The target is a DUF1259 domain-containing protein from Bacillales.

Target sequence: MEATINIGEQKVRLKANAITAIHYKNQFKSDILKDTLNAMGGVEAILKLQSLEGAEDYEKLQLLLDEIDTVLIYQFVWSWAKTADRNVEPFYEWINSVDMPPVTELLLEDGFVELLVGNVYRKK

Starting minibinder sequence: SKKTEKLAKKAIKTFLEELKDIVKDYGIDEYIEVDVDVDGDEDDLDKKVVSVIQPILEVADDDNEEFQIELQMAQNIFILDLIVILLRN

Predicted complex (target, then binder):
Amino acid sequence: MEATINIGEQKVRLKANAITAIHYKNQFKSDILKDTLNAMGGVEAILKLQSLEGAEDYEKLQLLLDEIDTVLIYQFVWSWAKTADRNVEPFYEWINSVDMPPVTELLLEDGFVELLVGNVYRKK
Amino acid sequence: SKKTEKLAKKAIKTFLEELKDIVKDYGIDEYIEVDVDVDGDEDDLDKKVVSVIQPILEVADDDNEEFQIELQMAQNIFILDLIVILLRN
Repeated sequence: MEATINIGEQKVRLKANAITAIHYKNQFKSDILKDTLNAMGGVEAILKLQSLEGAEDYEKLQLLLDEIDTVLIYQFVWSWAKTADRNVEPFYEWINSVDMPPVTELLLEDGFVELLVGNVYRKK
Repeated sequence: SKKTEKLAKKAIKTFLEELKDIVKDYGIDEYIEVDVDVDGDEDDLDKKVVSVIQPILEVADDDNEEFQIELQMAQNIFILDLIVILLRN
């Protein structure tokens, strides 16, 4: 799985394969599948949408965005970037060296959602 | 808006169909009927989603880890679809 996204004024190659999970674990001491499952609110976000009966679209959007763990999203981007280019620096140096857009812009980039889903997809 | 509602209805239908497949794959369809029909004039699509997912969650407390992973993955994809729809409109 590959994509190229805009990070600031740069086009950054992103790649996902079995090595991505290894890069993530080495850098963050955590499991990328577990962290991806926990990066969003899941059922809690869905149930909260019902409580906003009659709310405007921007209020529903803010509720969903509030459940996203932004730091985990940045960690996934690093792991995909590291998989695509072995010269990518360790996370702290890399994140400080790029003009990382907000998660709302990342989610609109072509291939980004597919990369996220790929962190969890085990077969098929 | 009408465009946002149409896109959300499609995302909901996709999510409900995925839930139905998961329920069937894990043999839970004997206890739960997943109603994937969203074609009515019902304005309360959020209540439709909750009415389908809540019975699944009640039974899922007694199920295996692989089922829980697939269920949570389907929820995450649905949330992402909604966020993208709302961001673009």

All structures and binding outcomes here are predicted by a model, and none has been measured in an assay.

The first mutant is D46T+L80P. In the starting binder, D46 on helix 2 forms a salt bridge with target K60, while L80 on helix 3 rests against target M40, V113 and L116. Our calculations indicate that the pair strongly disfavors complex formation, and the model cannot place the binder with confidence. Proline is the likelier culprit, since it lacks the backbone NH that a helix needs for hydrogen bonding, but the two substitutions are not tested apart. The starting design remains the current lead.

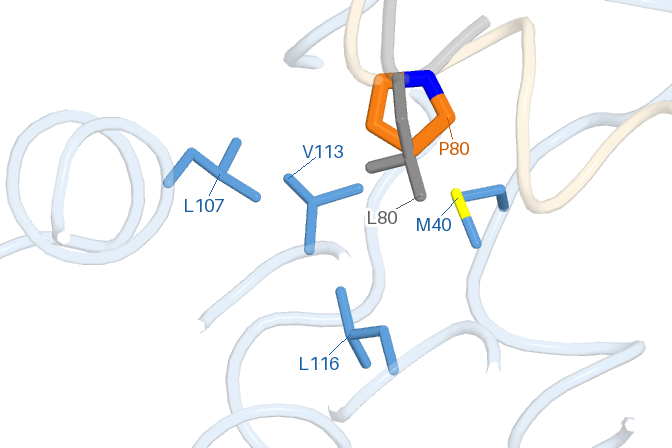
L80P laid onto the earlier design's pose, with the old side chain gray, the new one orange, and target M40, L107, V113 and L116 blue. Only one of the repeated predictions is pictured each time, with dashes for its possible hydrogen bonds; a bond that most other predictions lack is treated as absent in the text.

Q75T shortens a helix 3 residue that touches target G42, V43 and I46 and hydrogen bonds to the V43 backbone. After Q75T, the predicted affinity is higher. Threonine keeps the G42 and V43 contacts without the hydrogen bond, and binder K47, I53 and L57 gain packing against target E53, V43 and L47, respectively. A smaller side chain here may let helix 2 settle closer to the target. Q75T is carried forward.

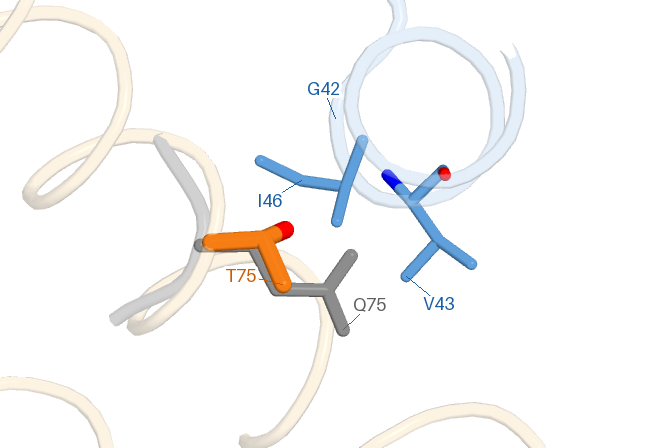
Q75T beside target G42, V43 and I46.

I53D puts a carboxylate on helix 2, where isoleucine lies against target V43 and I46. For I53D, the model expects binding to fall. Aspartate only grazes target I46, binder N76 loses its hydrogen bond to the target T36 backbone, and binder I79 leaves target L64. The likely cost is drawing a charge out of water onto a nonpolar patch that offers it no partner. I53 stays.

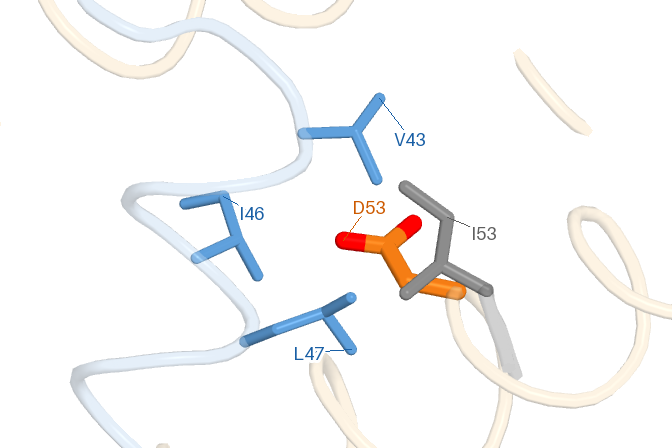
I53D with target V43, I46 and L47.

D44S removes a negative charge from helix 2, at a residue that hydrogen bonds to the backbone of target G54. So here's the deal with this mutant: it is predicted to bind about the same. Serine finds no lasting partner, and contacts elsewhere are both gained and lost. The bond to G54 appears dispensable, and the current lead is unchanged.

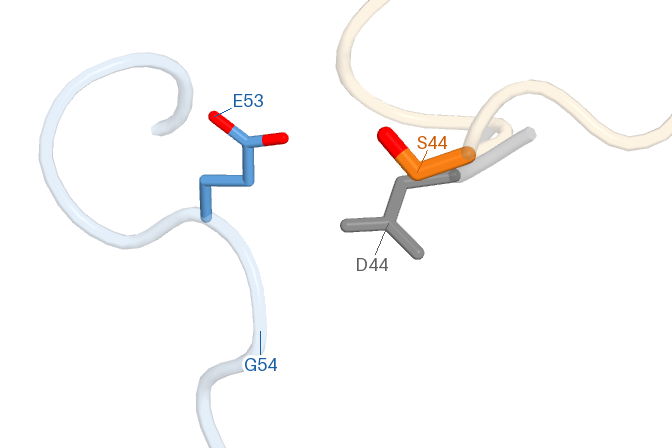
D44S near target E53 and G54.

I77L moves the branch point of a helix 3 side chain that leans on target V117. What it does to modelled binding, relative to the current lead, is essentially nothing. Leucine only brushes V117, while among other small shifts binder I83 picks up target L65. This position seems to tolerate some change in nonpolar shape. The substitution is not kept.

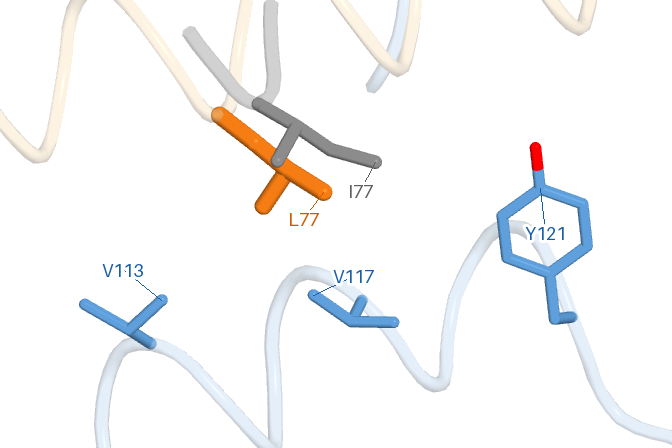
I77L alongside target V113, V117 and Y121.

L57F+M73I alters two helices. L57 on helix 2 meets target V43 and L47, and M73 on helix 3 reaches target L37, V120, Y121 and R122. The computed outcome for engagement of the target is no real change. Phenylalanine retains only V43, and isoleucine only V120. The contacts given up may be worth little, or one substitution may offset the other. Neither is adopted.

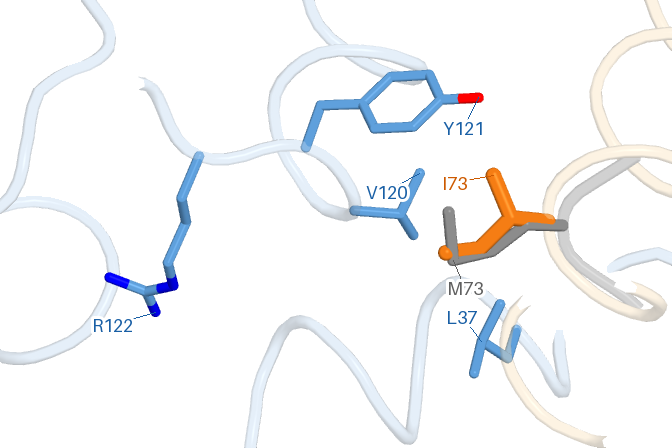
M73I among target L37, V120, Y121 and R122.

E70D trims one methylene from a helix 3 glutamate that has no persistent contact with the target. Our calculations indicate that it is about neutral toward complex formation. Aspartate makes no such contact either, although binder I83 gains target L65. Keeping the same charge at an unengaged position probably gives the target little to respond to. The current lead keeps E70.

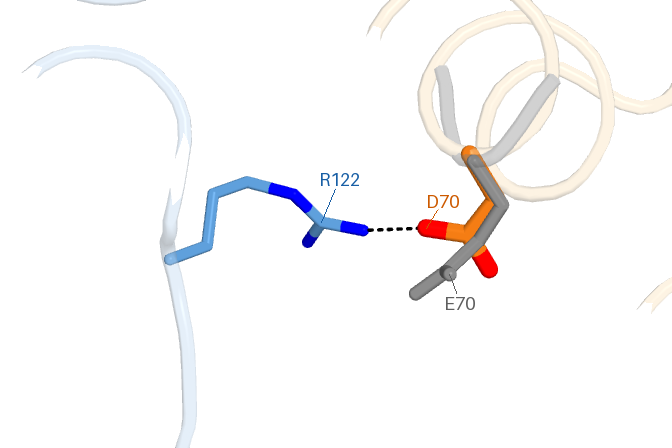
E70D and target R122.

N76R+V84Y enlarges two helix 3 residues. N76 hydrogen bonds to the backbone of target T36 and L37 and sits against target M40, while V84 lightly touches target L107 and V113. After these substitutions, the predicted affinity is far lower. No reliable bound arrangement emerges, so there are no new contacts to read. A long, charged arginine may not fit where asparagine meets the backbone, and tyrosine may crowd its neighbors; either could be responsible. Both are dropped.

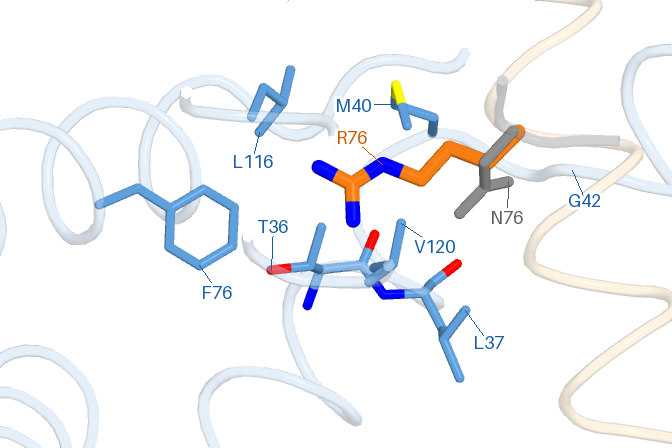
N76R laid onto the earlier design's pose, near target T36, L37, M40, L116 and V120.

L71P+I79M also lies on helix 3, where L71 contacts target V43 and I79 contacts target G42, I46 and L64. For this pair, the model expects binding to fall sharply. It cannot settle on how the two chains fit together. As with L80P, proline plausibly distorts the helix that supplies most of the interface, so the result says little about methionine at position 79 alone. The current lead stands.

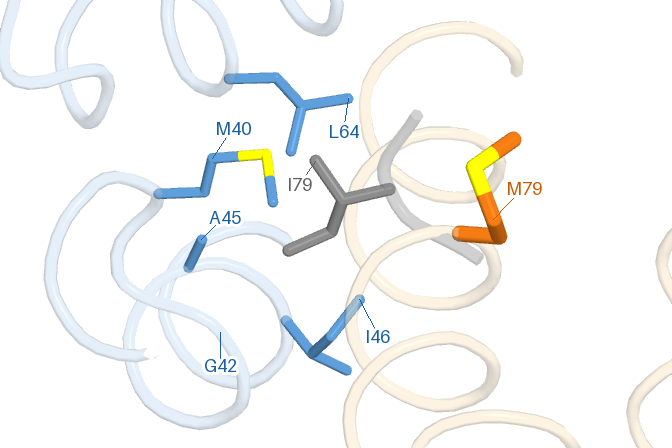
I79M laid onto the earlier design's pose, with target M40, G42, A45, I46 and L64.

I83Q introduces an amide on helix 3, where isoleucine nestles against target L61 and L64. Here the deal is that the mutant is predicted to bind worse. Glutamine still touches both leucines and even hydrogen bonds to the L64 backbone, yet binder V50 and L57 lose target L47, and binder I53 loses target V43. One new hydrogen bond apparently cannot pay for burying a polar group among leucines and loosening helix 2. I83 is retained.

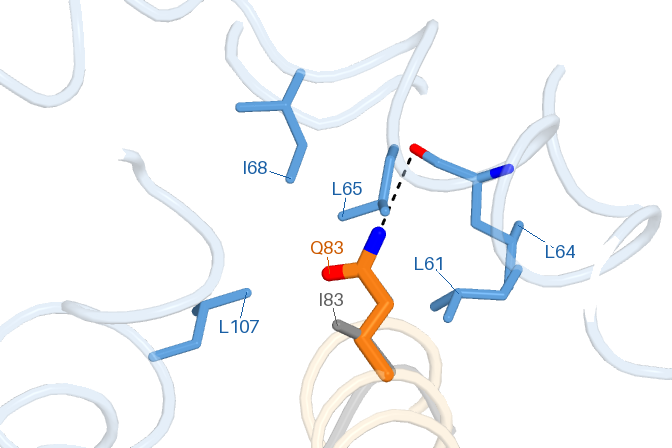
I83Q amid target L61, L64, L65, I68 and L107.

E17K+D46L reverses a charge on helix 1 and removes one on helix 2. E17 has no regular target partner, whereas D46 touches target L49 and forms a salt bridge with target K60. What this mutant does to predicted binding is improve it. K17 remains unengaged, L46 lies against target L49 and Q50, and the backbone of binder S1 gains a hydrogen bond to target D57. Leucine may suit this surface better than a salt bridge that competes with water, though a longer-range charge effect from K17 cannot be excluded. Both join Q75T in the current lead.

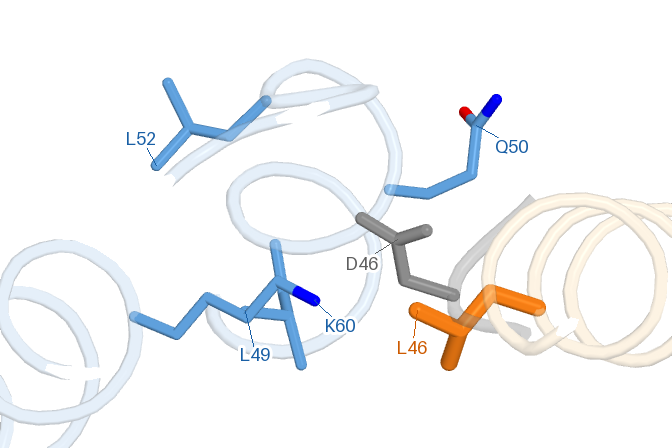
D46L facing target L49, Q50, L52 and K60.

E65T+L82A changes two helix 3 residues: E65, which makes no consistent target contact, and L82, which presses on target L64. The predicted outcome for engagement of the target is a loss. T65 is also unengaged, and alanine hardly reaches L64. Elsewhere, binder V50 loses target L47 while binder L57 and L71 gain target V43. The missing leucine bulk is the simplest explanation, though it is not isolated here. The pair is set aside.

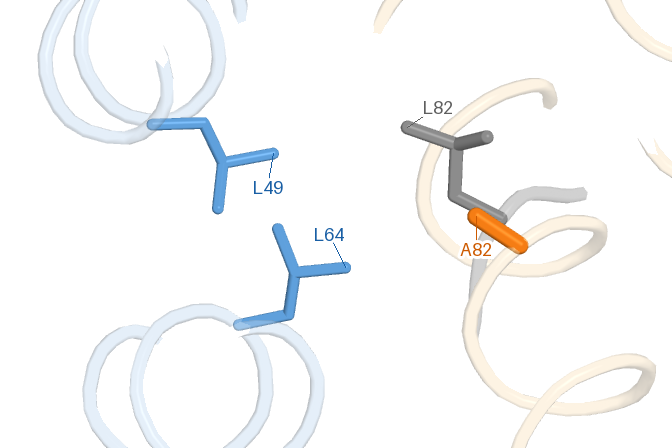
L82A next to target L49 and L64.

In F15S+K47Y, the helix 1 phenylalanine being replaced covers target I46, and the helix 2 lysine touches target Q50 and pairs with target E53. Our calculations indicate that the mutant strongly disfavors complex formation. Serine has no stable contact, and tyrosine merely skims Q50 and E53. Helix 2 rearranges its contacts, with binder V50 and I53 now meeting target I46. Losing the aromatic cover, the salt bridge or both could account for the drop. Neither substitution is kept.

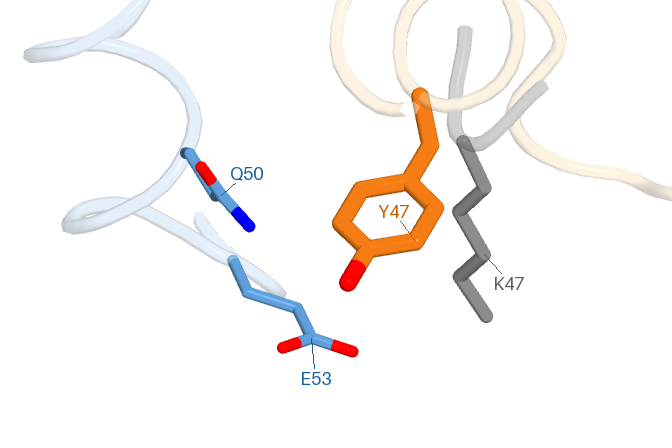
K47Y with target Q50 and E53, the old binder laid onto the new pose.

E42Q neutralizes a helix 2 glutamate that forms a salt bridge with target K60 in the current lead. After E42Q, the computed affinity is about the same. Glutamine hydrogen bonds to K60, and neighboring binder D43 takes up a salt bridge with that lysine. Nearby acidic residues can apparently stand in for one another here. E42 stays.

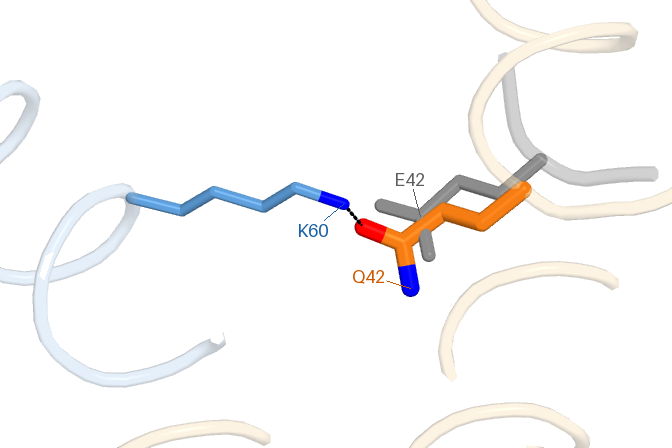
E42Q beside target K60.

Q72V+R88M makes two helix 3 positions nonpolar. Q72 touches target L37 and hydrogen bonds to its backbone, while R88 lies along target L108. For this pair, the model expects binding to hold. Valine and methionine keep the respective packing partners, although the hydrogen bond goes and binder L80 loses target L116. Both sites may depend more on hydrocarbon contact than on their polar groups. The current lead is unchanged.

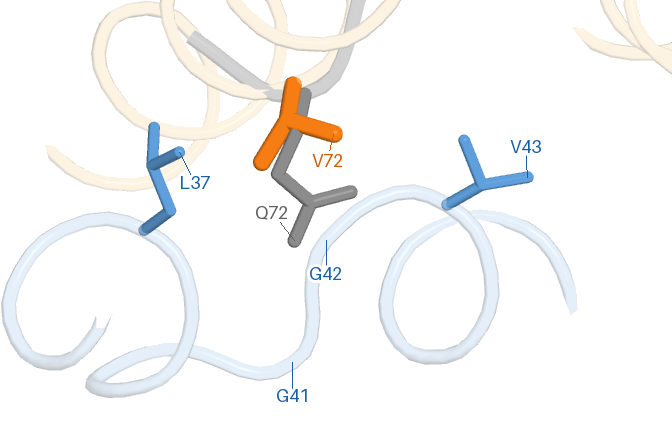
Q72V near target L37, G41, G42 and V43.

T4V+D43N makes two swaps that nearly preserve shape. T4 on helix 1 just grazes target D57, and D43 on helix 2 touches target E53 and hydrogen bonds to the target G54 backbone. So here's the deal with this pair: it is predicted to bind better. Valine sits more fully against D57, and asparagine stays on E53 without the backbone bond. Closer packing, relief of repulsion between neighboring carboxylates, or both may explain the gain. Both substitutions are carried forward.

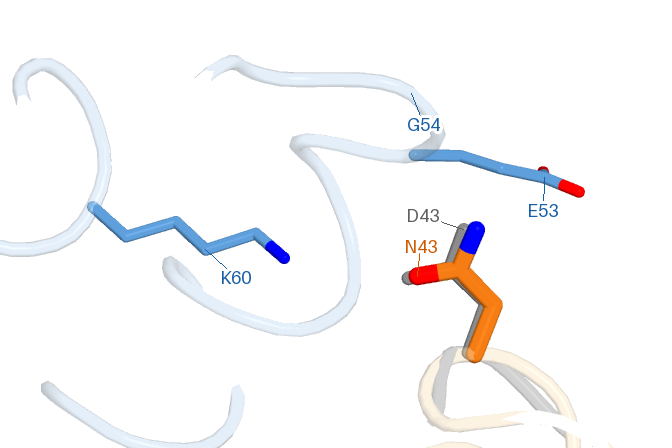
D43N with target E53, G54 and K60.

V50A+I53V shrinks two helix 2 side chains, with V50 resting on target L47 and Q50, and I53 on target V43. What the mutant does to modelled binding is reduce it. Alanine keeps Q50 but loses L47, while valine still meets V43. On helix 1, binder V4 and F15 lose target D57 and I46. The larger side chains probably fill this surface better and help position the adjacent helix, though their separate shares are unknown. Both original residues stay.

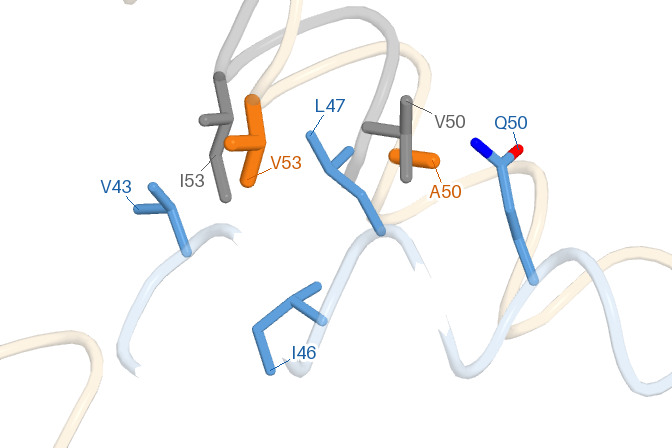
V50A+I53V opposite target V43, I46, L47 and Q50.

The best design overall is T4V+E17K+D43N+D46L+Q75T. It is predicted to bind far better than the starting design, and its interface is modelled with confidence.

Final sequence: SKKVEKLAKKAIKTFLKELKDIVKDYGIDEYIEVDVDVDGDENDLLKKVVSVIQPILEVADDDNEEFQIELQMATNIFILDLIVILLRN

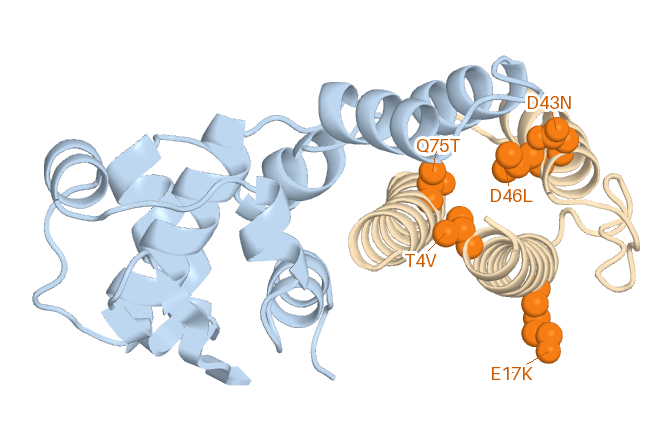
The final complex, with the target pale blue, the binder pale orange, and side chains that differ from the start as orange spheres.

Against this target, the predictions favor an unbroken helix 3 with a broad nonpolar face. Binder I69, M73, I77 and L80 cover target L33, L37, M40, L116, V117 and V120, while binder I83, L86 and L87 meet the region around target L61, L64 and L108. Position 83 does better with isoleucine than glutamine, and position 82 probably benefits from leucine's bulk. Compact threonine is favored at 75, against target G42 and V43, and asparagine at 76 supplies a hydrogen bond to the target backbone.

The target's V43, I46 and L47 patch appears to want substantial hydrophobic side chains, such as binder F15, V50 and I53. Nearby, the favored combination has binder L46 against target L49, K47 paired with target E53, neutral N43 beside that same glutamate, and V4 against target D57. Apart from position 53, these preferences rest on paired substitutions, and K17 comes along without a direct contact. Binder positions 42, 44, 57, 70, 72, 73, 77 and 88 tolerate the changes tried.

The predictions argue against proline in helix 3, polar or charged groups at 53 and 83, enlarging 76 and 84 together, and whittling down the side chains that fill the nonpolar surface. Individual hydrogen bonds and salt bridges often seem replaceable, provided the hydrophobic fit is preserved.